Side-chain swaps in an antibody against an HxlR family regulator

The target is an HxlR family transcriptional regulator from Streptomyces: MMATTPAPRRPVRGSSTRRPLMAALDLFGRRWTLRILWELRDGSLGFRPLQQRCDGMSSSVLHQRLTELRESRLVRRDAGDGYRLTPLGEGACEELRGLHRWAEDWAAELDRTPPDRPGPAA

The starting antibody Fv, numbered sequentially along its heavy and light chains, is: VH: QVELVQSGAEVKKPGESLKISCKGSGYISPYAWFGWVRQAPGKGLEWMGIIAPRYSRTRYSPSFQGQVTISADKSISTAYLQWSSLKASDTAMYYCATITADNYALAYWGQGTLVTVSS VL: DIALTQPASVSGSPGQSITISCTGTSSDVSKYSSVSWYQQHPGKAPKLMIYDVSKRPSGVSNRFSGSKSGNTASLTISGLQAEDEADYYCSSPDSTTNISVFGGGTKLTVL

All structures and binding effects here are predicted by a model, and none is an experimental finding.

The first trial is heavy N103Y, and honestly, the predicted result looks like a step backward. Heavy Asn103, in CDR-H3, only grazes target Arg76 and Pro87. The tyrosine variant cannot be placed reliably, so it is only a guess that the ring is too bulky. The starting design remains the parent sequence, the best so far, on which each swap is made.

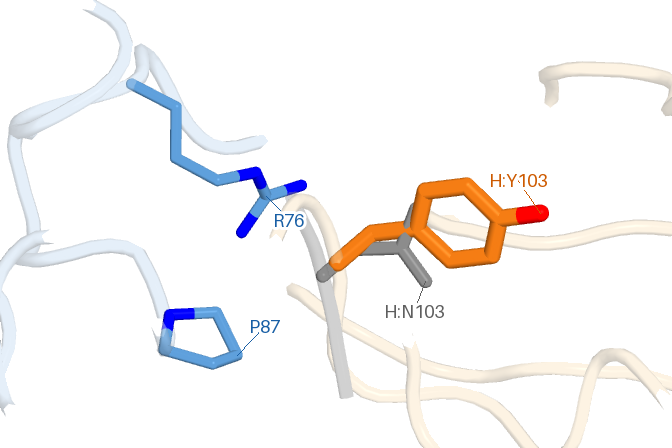
Heavy N103Y beside target Arg76 and Pro87, with the old side chain gray, the new one orange and target residues blue. Only one of the repeated predictions is pictured each time, with dashes for its possible hydrogen bonds; some don't hold up in repeat predictions, and the text doesn't count them.

The heavy D102E variant looks like a worse predicted binder than the parent sequence. Heavy Asp102, also in CDR-H3, forms a salt bridge with target Arg73. Glutamate keeps the charge but adds a methylene, so reach may matter, although there is no dependable structure to check.

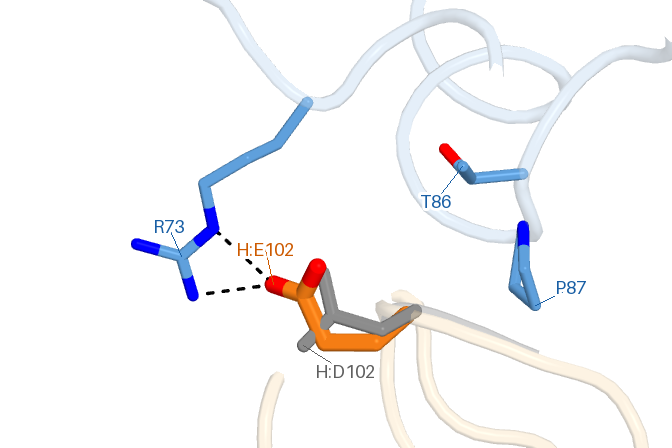
Heavy D102E with target Arg73, Thr86 and Pro87.

With heavy D102N, the modelled interaction loses strength against the parent sequence. Asparagine is about the size of aspartate, but a neutral amide cannot make the salt bridge to target Arg73. That loss, with nothing to replace it, is a plausible cause, though the new geometry is uncertain.

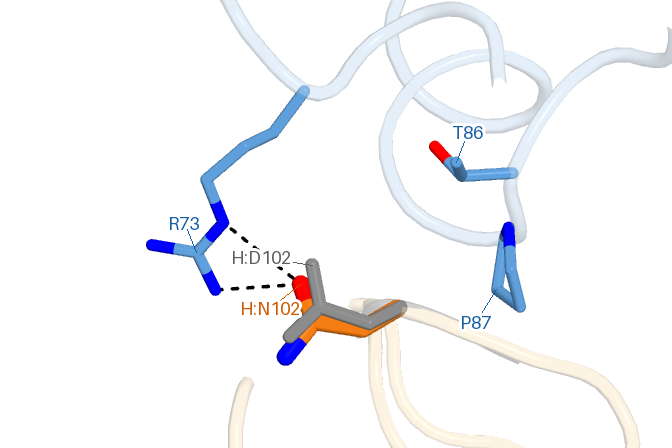
Heavy D102N with target Arg73, Thr86 and Pro87.

Benchmarked against the parent sequence, heavy R57E/light S95Y ranks lower for predicted binding. Heavy Arg57 in CDR-H2 pairs with target Glu94, while light Ser95 in CDR-L3 brushes target Gly43 and Arg84. An acid facing target Glu94 could be repelled, and the tyrosine could crowd its neighbors. The model settles on no clear arrangement, and neither swap can be blamed alone.

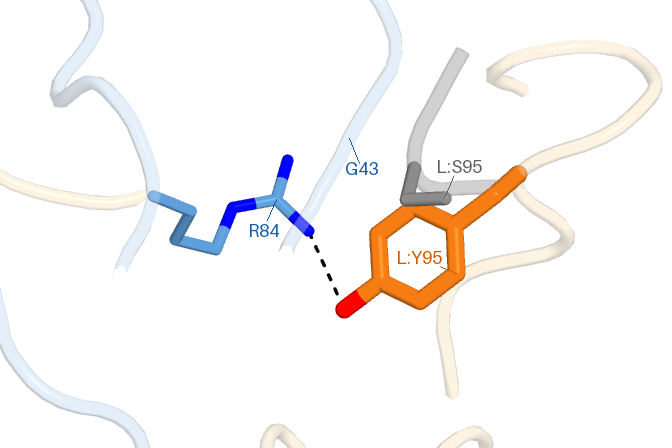
Light S95Y near target Gly43 and Arg84.

Next comes light S34F/V53D, which honestly looks like a wash in the prediction. In CDR-L1, light Ser34 hydrogen-bonds to target Arg76, whereas phenylalanine lies against target Arg76, Arg77, Asp78 and Arg84. In CDR-L2, light Val53 rests on target Ala79, and aspartate finds no lasting partner.

Elsewhere, backbone hydrogen bonds appear from heavy Asp102 to target Arg76 and from light Ser95 to target Ser44. The one between light Ser33 and target Ala79 disappears, and heavy Arg57 comes near the like-charged target Arg97. Gains and losses may cancel, and the pair is not kept.

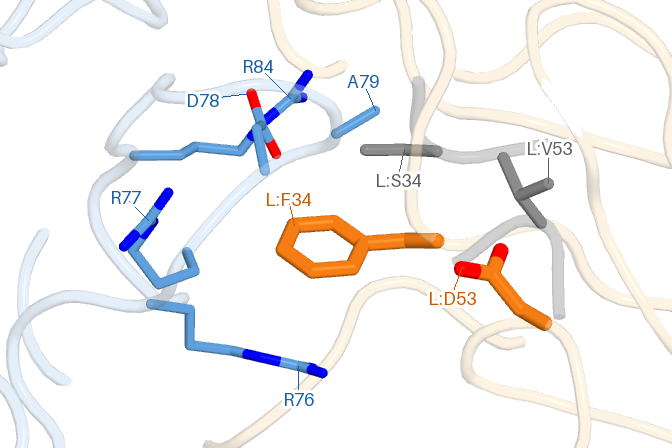
Light S34F/V53D with target Arg76, Arg77, Asp78, Ala79 and Arg84.

The heavy T100A variant looks like a far worse binder than the parent sequence in the model. Heavy Thr100 makes only glancing contact with target Pro87, and the alanine variant has no trustworthy placement, so contacts do not explain the drop. Perhaps threonine's hydroxyl and branched shape help hold CDR-H3 in position.

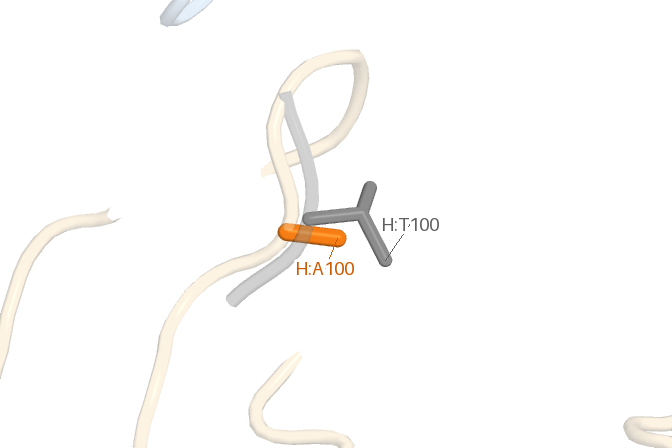
Heavy T100A, with no target residue near enough to draw.

With heavy R57K/light P93L, the predicted interaction gains a great deal of strength over the parent sequence. Heavy Lys57 keeps the arginine's salt bridge to target Glu94, although it sits near the positive target Arg97. Light Pro93 in CDR-L3 has no stable contact, while leucine packs against target Arg84.

Light Ser95 also gains a backbone hydrogen bond with target Ser44, and light Asn98 a hydrogen bond to target Arg84. In exchange, light Ser33 and Val53 stop packing against target Asp78 and Ala79, respectively, and light Ser34 loses its bond to target Arg76. Leucine suits the hydrocarbon stretch of an arginine, and removing proline may let the loop settle, but the credit belongs to the pair. Both swaps enter the parent sequence.

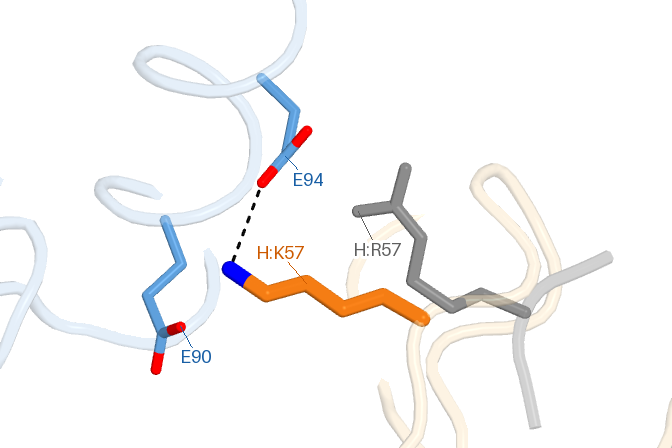
Heavy R57K with target Glu90 and Glu94.

Benchmarked against this new parent sequence, heavy I99T ranks higher for computed binding. Heavy Ile99 in CDR-H3 packs against target Pro87, which the smaller threonine hardly reaches. Meanwhile, light Ser34 regains its hydrogen bond to target Arg76, and light Val53 its contact with target Ala79. The benefit may therefore be indirect, through how the two chains sit on the target. The swap is carried forward.

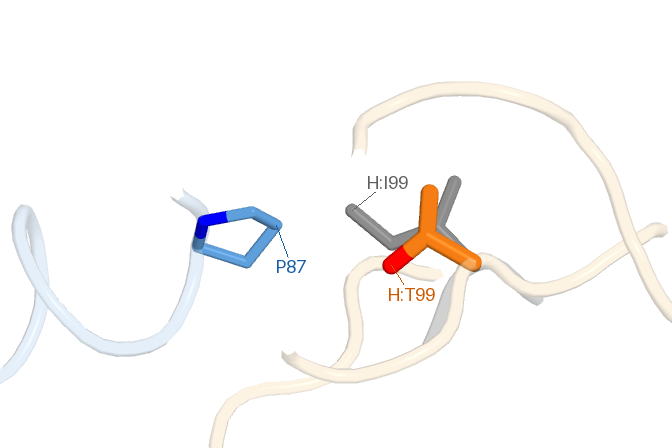
Heavy I99T beside target Pro87.

The heavy N103Q mutant honestly looks like a wash in the model. Glutamine skims target Arg76 and Pro87 just as asparagine does. The longer amide seems to fit without adding anything, so heavy Asn103 stays.

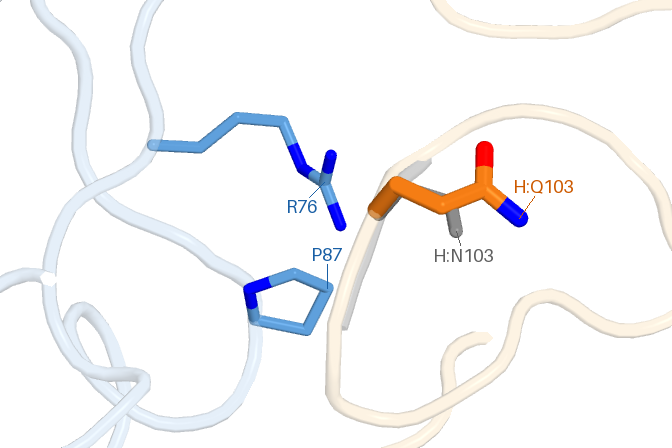
Heavy N103Q with target Arg76 and Pro87.

The heavy Y31K/A101M variant looks like a worse predicted binder than the parent sequence. Heavy Tyr31 in CDR-H1 lies against target Leu88 and Gly91, and lysine holds no steady contact in its place. Heavy Met101 in CDR-H3 keeps alanine's backbone hydrogen bond with target Leu88 and adds packing on that residue. Glycine leaves room on a helix for a flat ring, so losing the tyrosine may be the cost, though neither swap is tested alone.

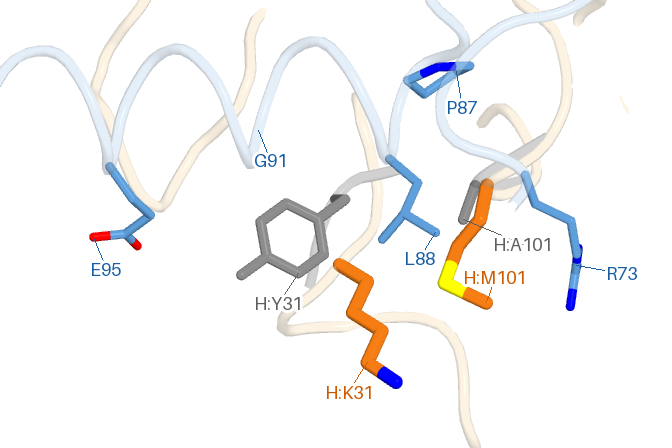
Heavy Y31K/A101M with target Arg73, Pro87, Leu88, Gly91 and Glu95.

With heavy R54K/D102F, the computed interaction keeps about the strength of the parent sequence. Heavy Arg54 in CDR-H2 forms a salt bridge with target Glu95, which lysine only brushes. Heavy Phe102 trades aspartate's salt bridge for packing against target Arg73 and Leu88, and light Ser33 again rests on target Asp78. An aromatic face can lie along an arginine, which may offset the lost charge pairs. Neither swap is kept.

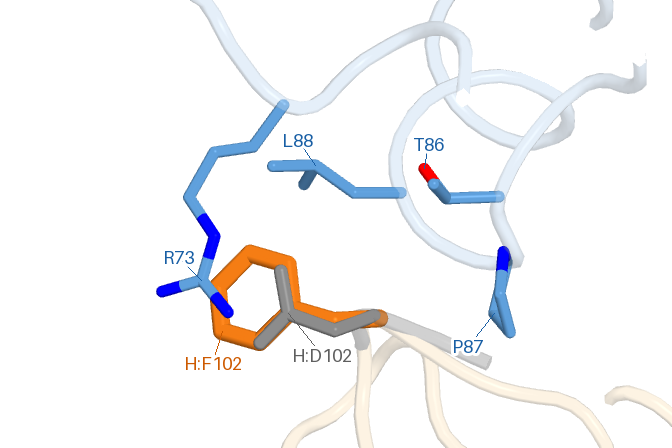
Heavy D102F with target Arg73, Thr86, Pro87 and Leu88.

Set against the parent sequence, heavy D102L ranks lower for predicted binding. Leucine touches target Arg73 but offers neither aspartate's salt bridge nor phenylalanine's contact with target Leu88. Light Val53 also loses target Ala79. Modest nonpolar contact seems too little to replace a well-placed charge.

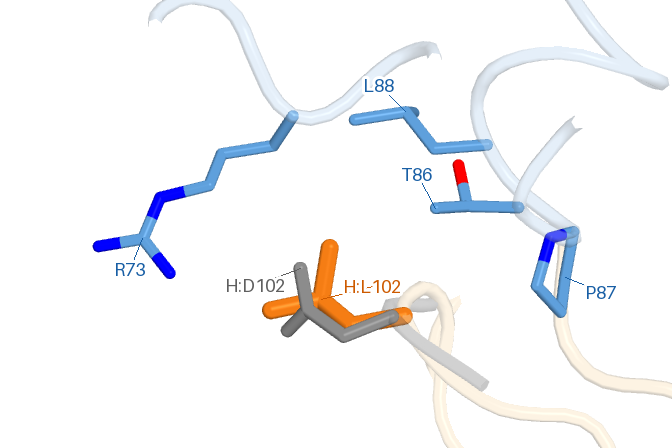
Heavy D102L with target Arg73, Thr86, Pro87 and Leu88.

For heavy N103D, the prediction honestly looks like a wash. Where asparagine just grazes target Arg76 and Pro87, aspartate forms salt bridges with target Arg76 and Arg84, and light Lys68 picks up contact with target Ala79. The cost of stripping water from the charges may cancel what pairing them earns. The parent sequence is unchanged.

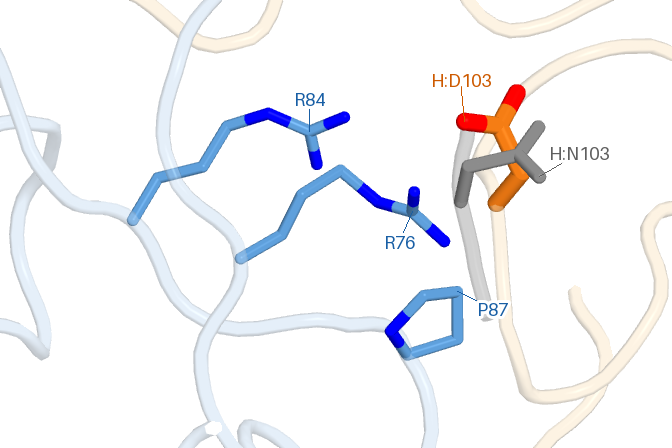
Heavy N103D with target Arg76, Arg84 and Pro87.

The light N98S variant looks like neither a better nor a worse predicted binder than the parent sequence. At this CDR-L3 position, both asparagine and serine hydrogen-bond to target Arg84, so either small polar group appears to serve. Light Asn98 stays.

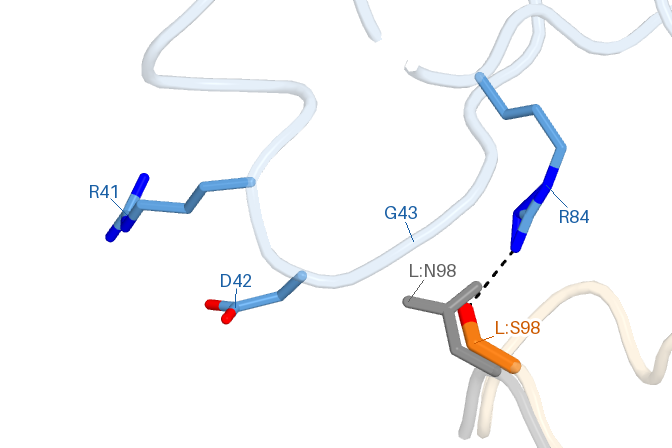
Light N98S with target Arg41, Asp42, Gly43 and Arg84.

With heavy A52M, the modelled interaction gains strength over the parent sequence. Heavy Ala52 in CDR-H2 makes no consistent contact, while the longer, flexible methionine reaches target Pro87. Covering that nonpolar ring apparently outweighs losing the heavy Arg54 salt bridge to target Glu95, the light Ser34 bond to target Arg76 and the light Val53 contact with target Ala79. The swap is kept.

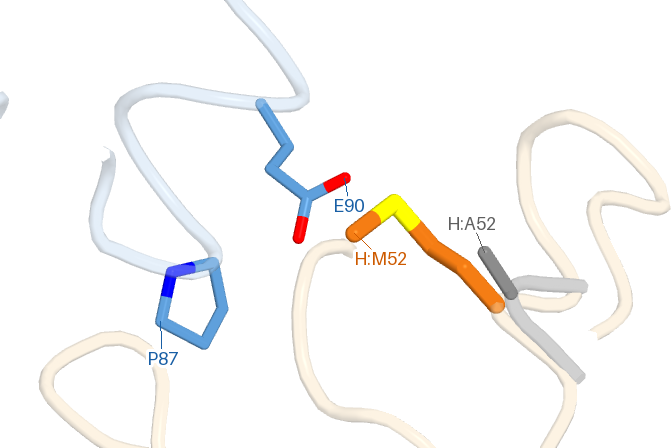
Heavy A52M with target Pro87 and Glu90.

The best design overall carries heavy A52M/R57K/I99T and light P93L. It has a confidently modelled interface and ranks far above the start for predicted binding: VH: QVELVQSGAEVKKPGESLKISCKGSGYISPYAWFGWVRQAPGKGLEWMGIIMPRYSKTRYSPSFQGQVTISADKSISTAYLQWSSLKASDTAMYYCATTTADNYALAYWGQGTLVTVSS VL: DIALTQPASVSGSPGQSITISCTGTSSDVSKYSSVSWYQQHPGKAPKLMIYDVSKRPSGVSNRFSGSKSGNTASLTISGLQAEDEADYYCSSLDSTTNISVFGGGTKLTVL

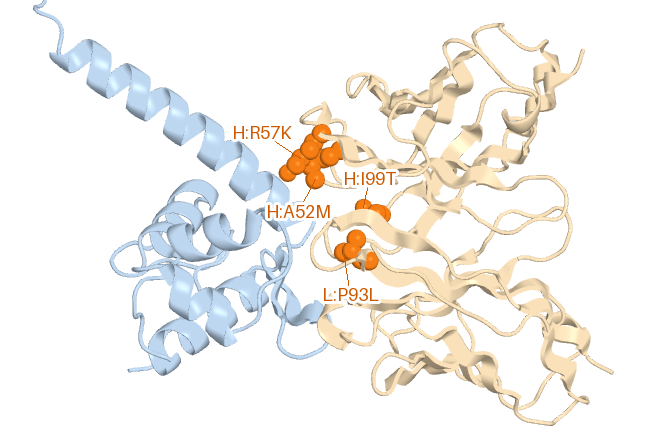
The whole final complex, with the target pale blue, the binder pale orange and side chains that differ from the start as orange spheres.

The predictions favor a binder that covers the target helix from Pro87 to Glu95 with aromatic and nonpolar side chains. Heavy Trp33, Met52 and Tyr104 gather on target Pro87, heavy Tyr31 covers target Leu88 and Gly91, and heavy Tyr55 lies along target Gly91, Glu94 and Glu95. Complementary charges surround this patch: heavy Lys57 pairs with target Glu90 and Glu94, heavy Arg59 with target Glu90, heavy Asp102 with target Arg73, and light Asp52 with target Arg76. Backbone hydrogen bonds tie heavy Ala101 to target Leu88 and light Ser95 to target Ser44.

They also favor threonine at heavy 99 and 100, despite little direct contact, and leucine at light 93, tested only alongside heavy Lys57. That leucine and a small polar residue at light 98 meet target Arg84. The predictions argue against alanine at heavy 100, tyrosine at heavy 103, and glutamate, asparagine or leucine at heavy 102. Paired swaps add more tentative warnings against an acid at heavy 57 and against losing the ring at heavy 31. Extra salt bridges from heavy 103 bring no predicted gain.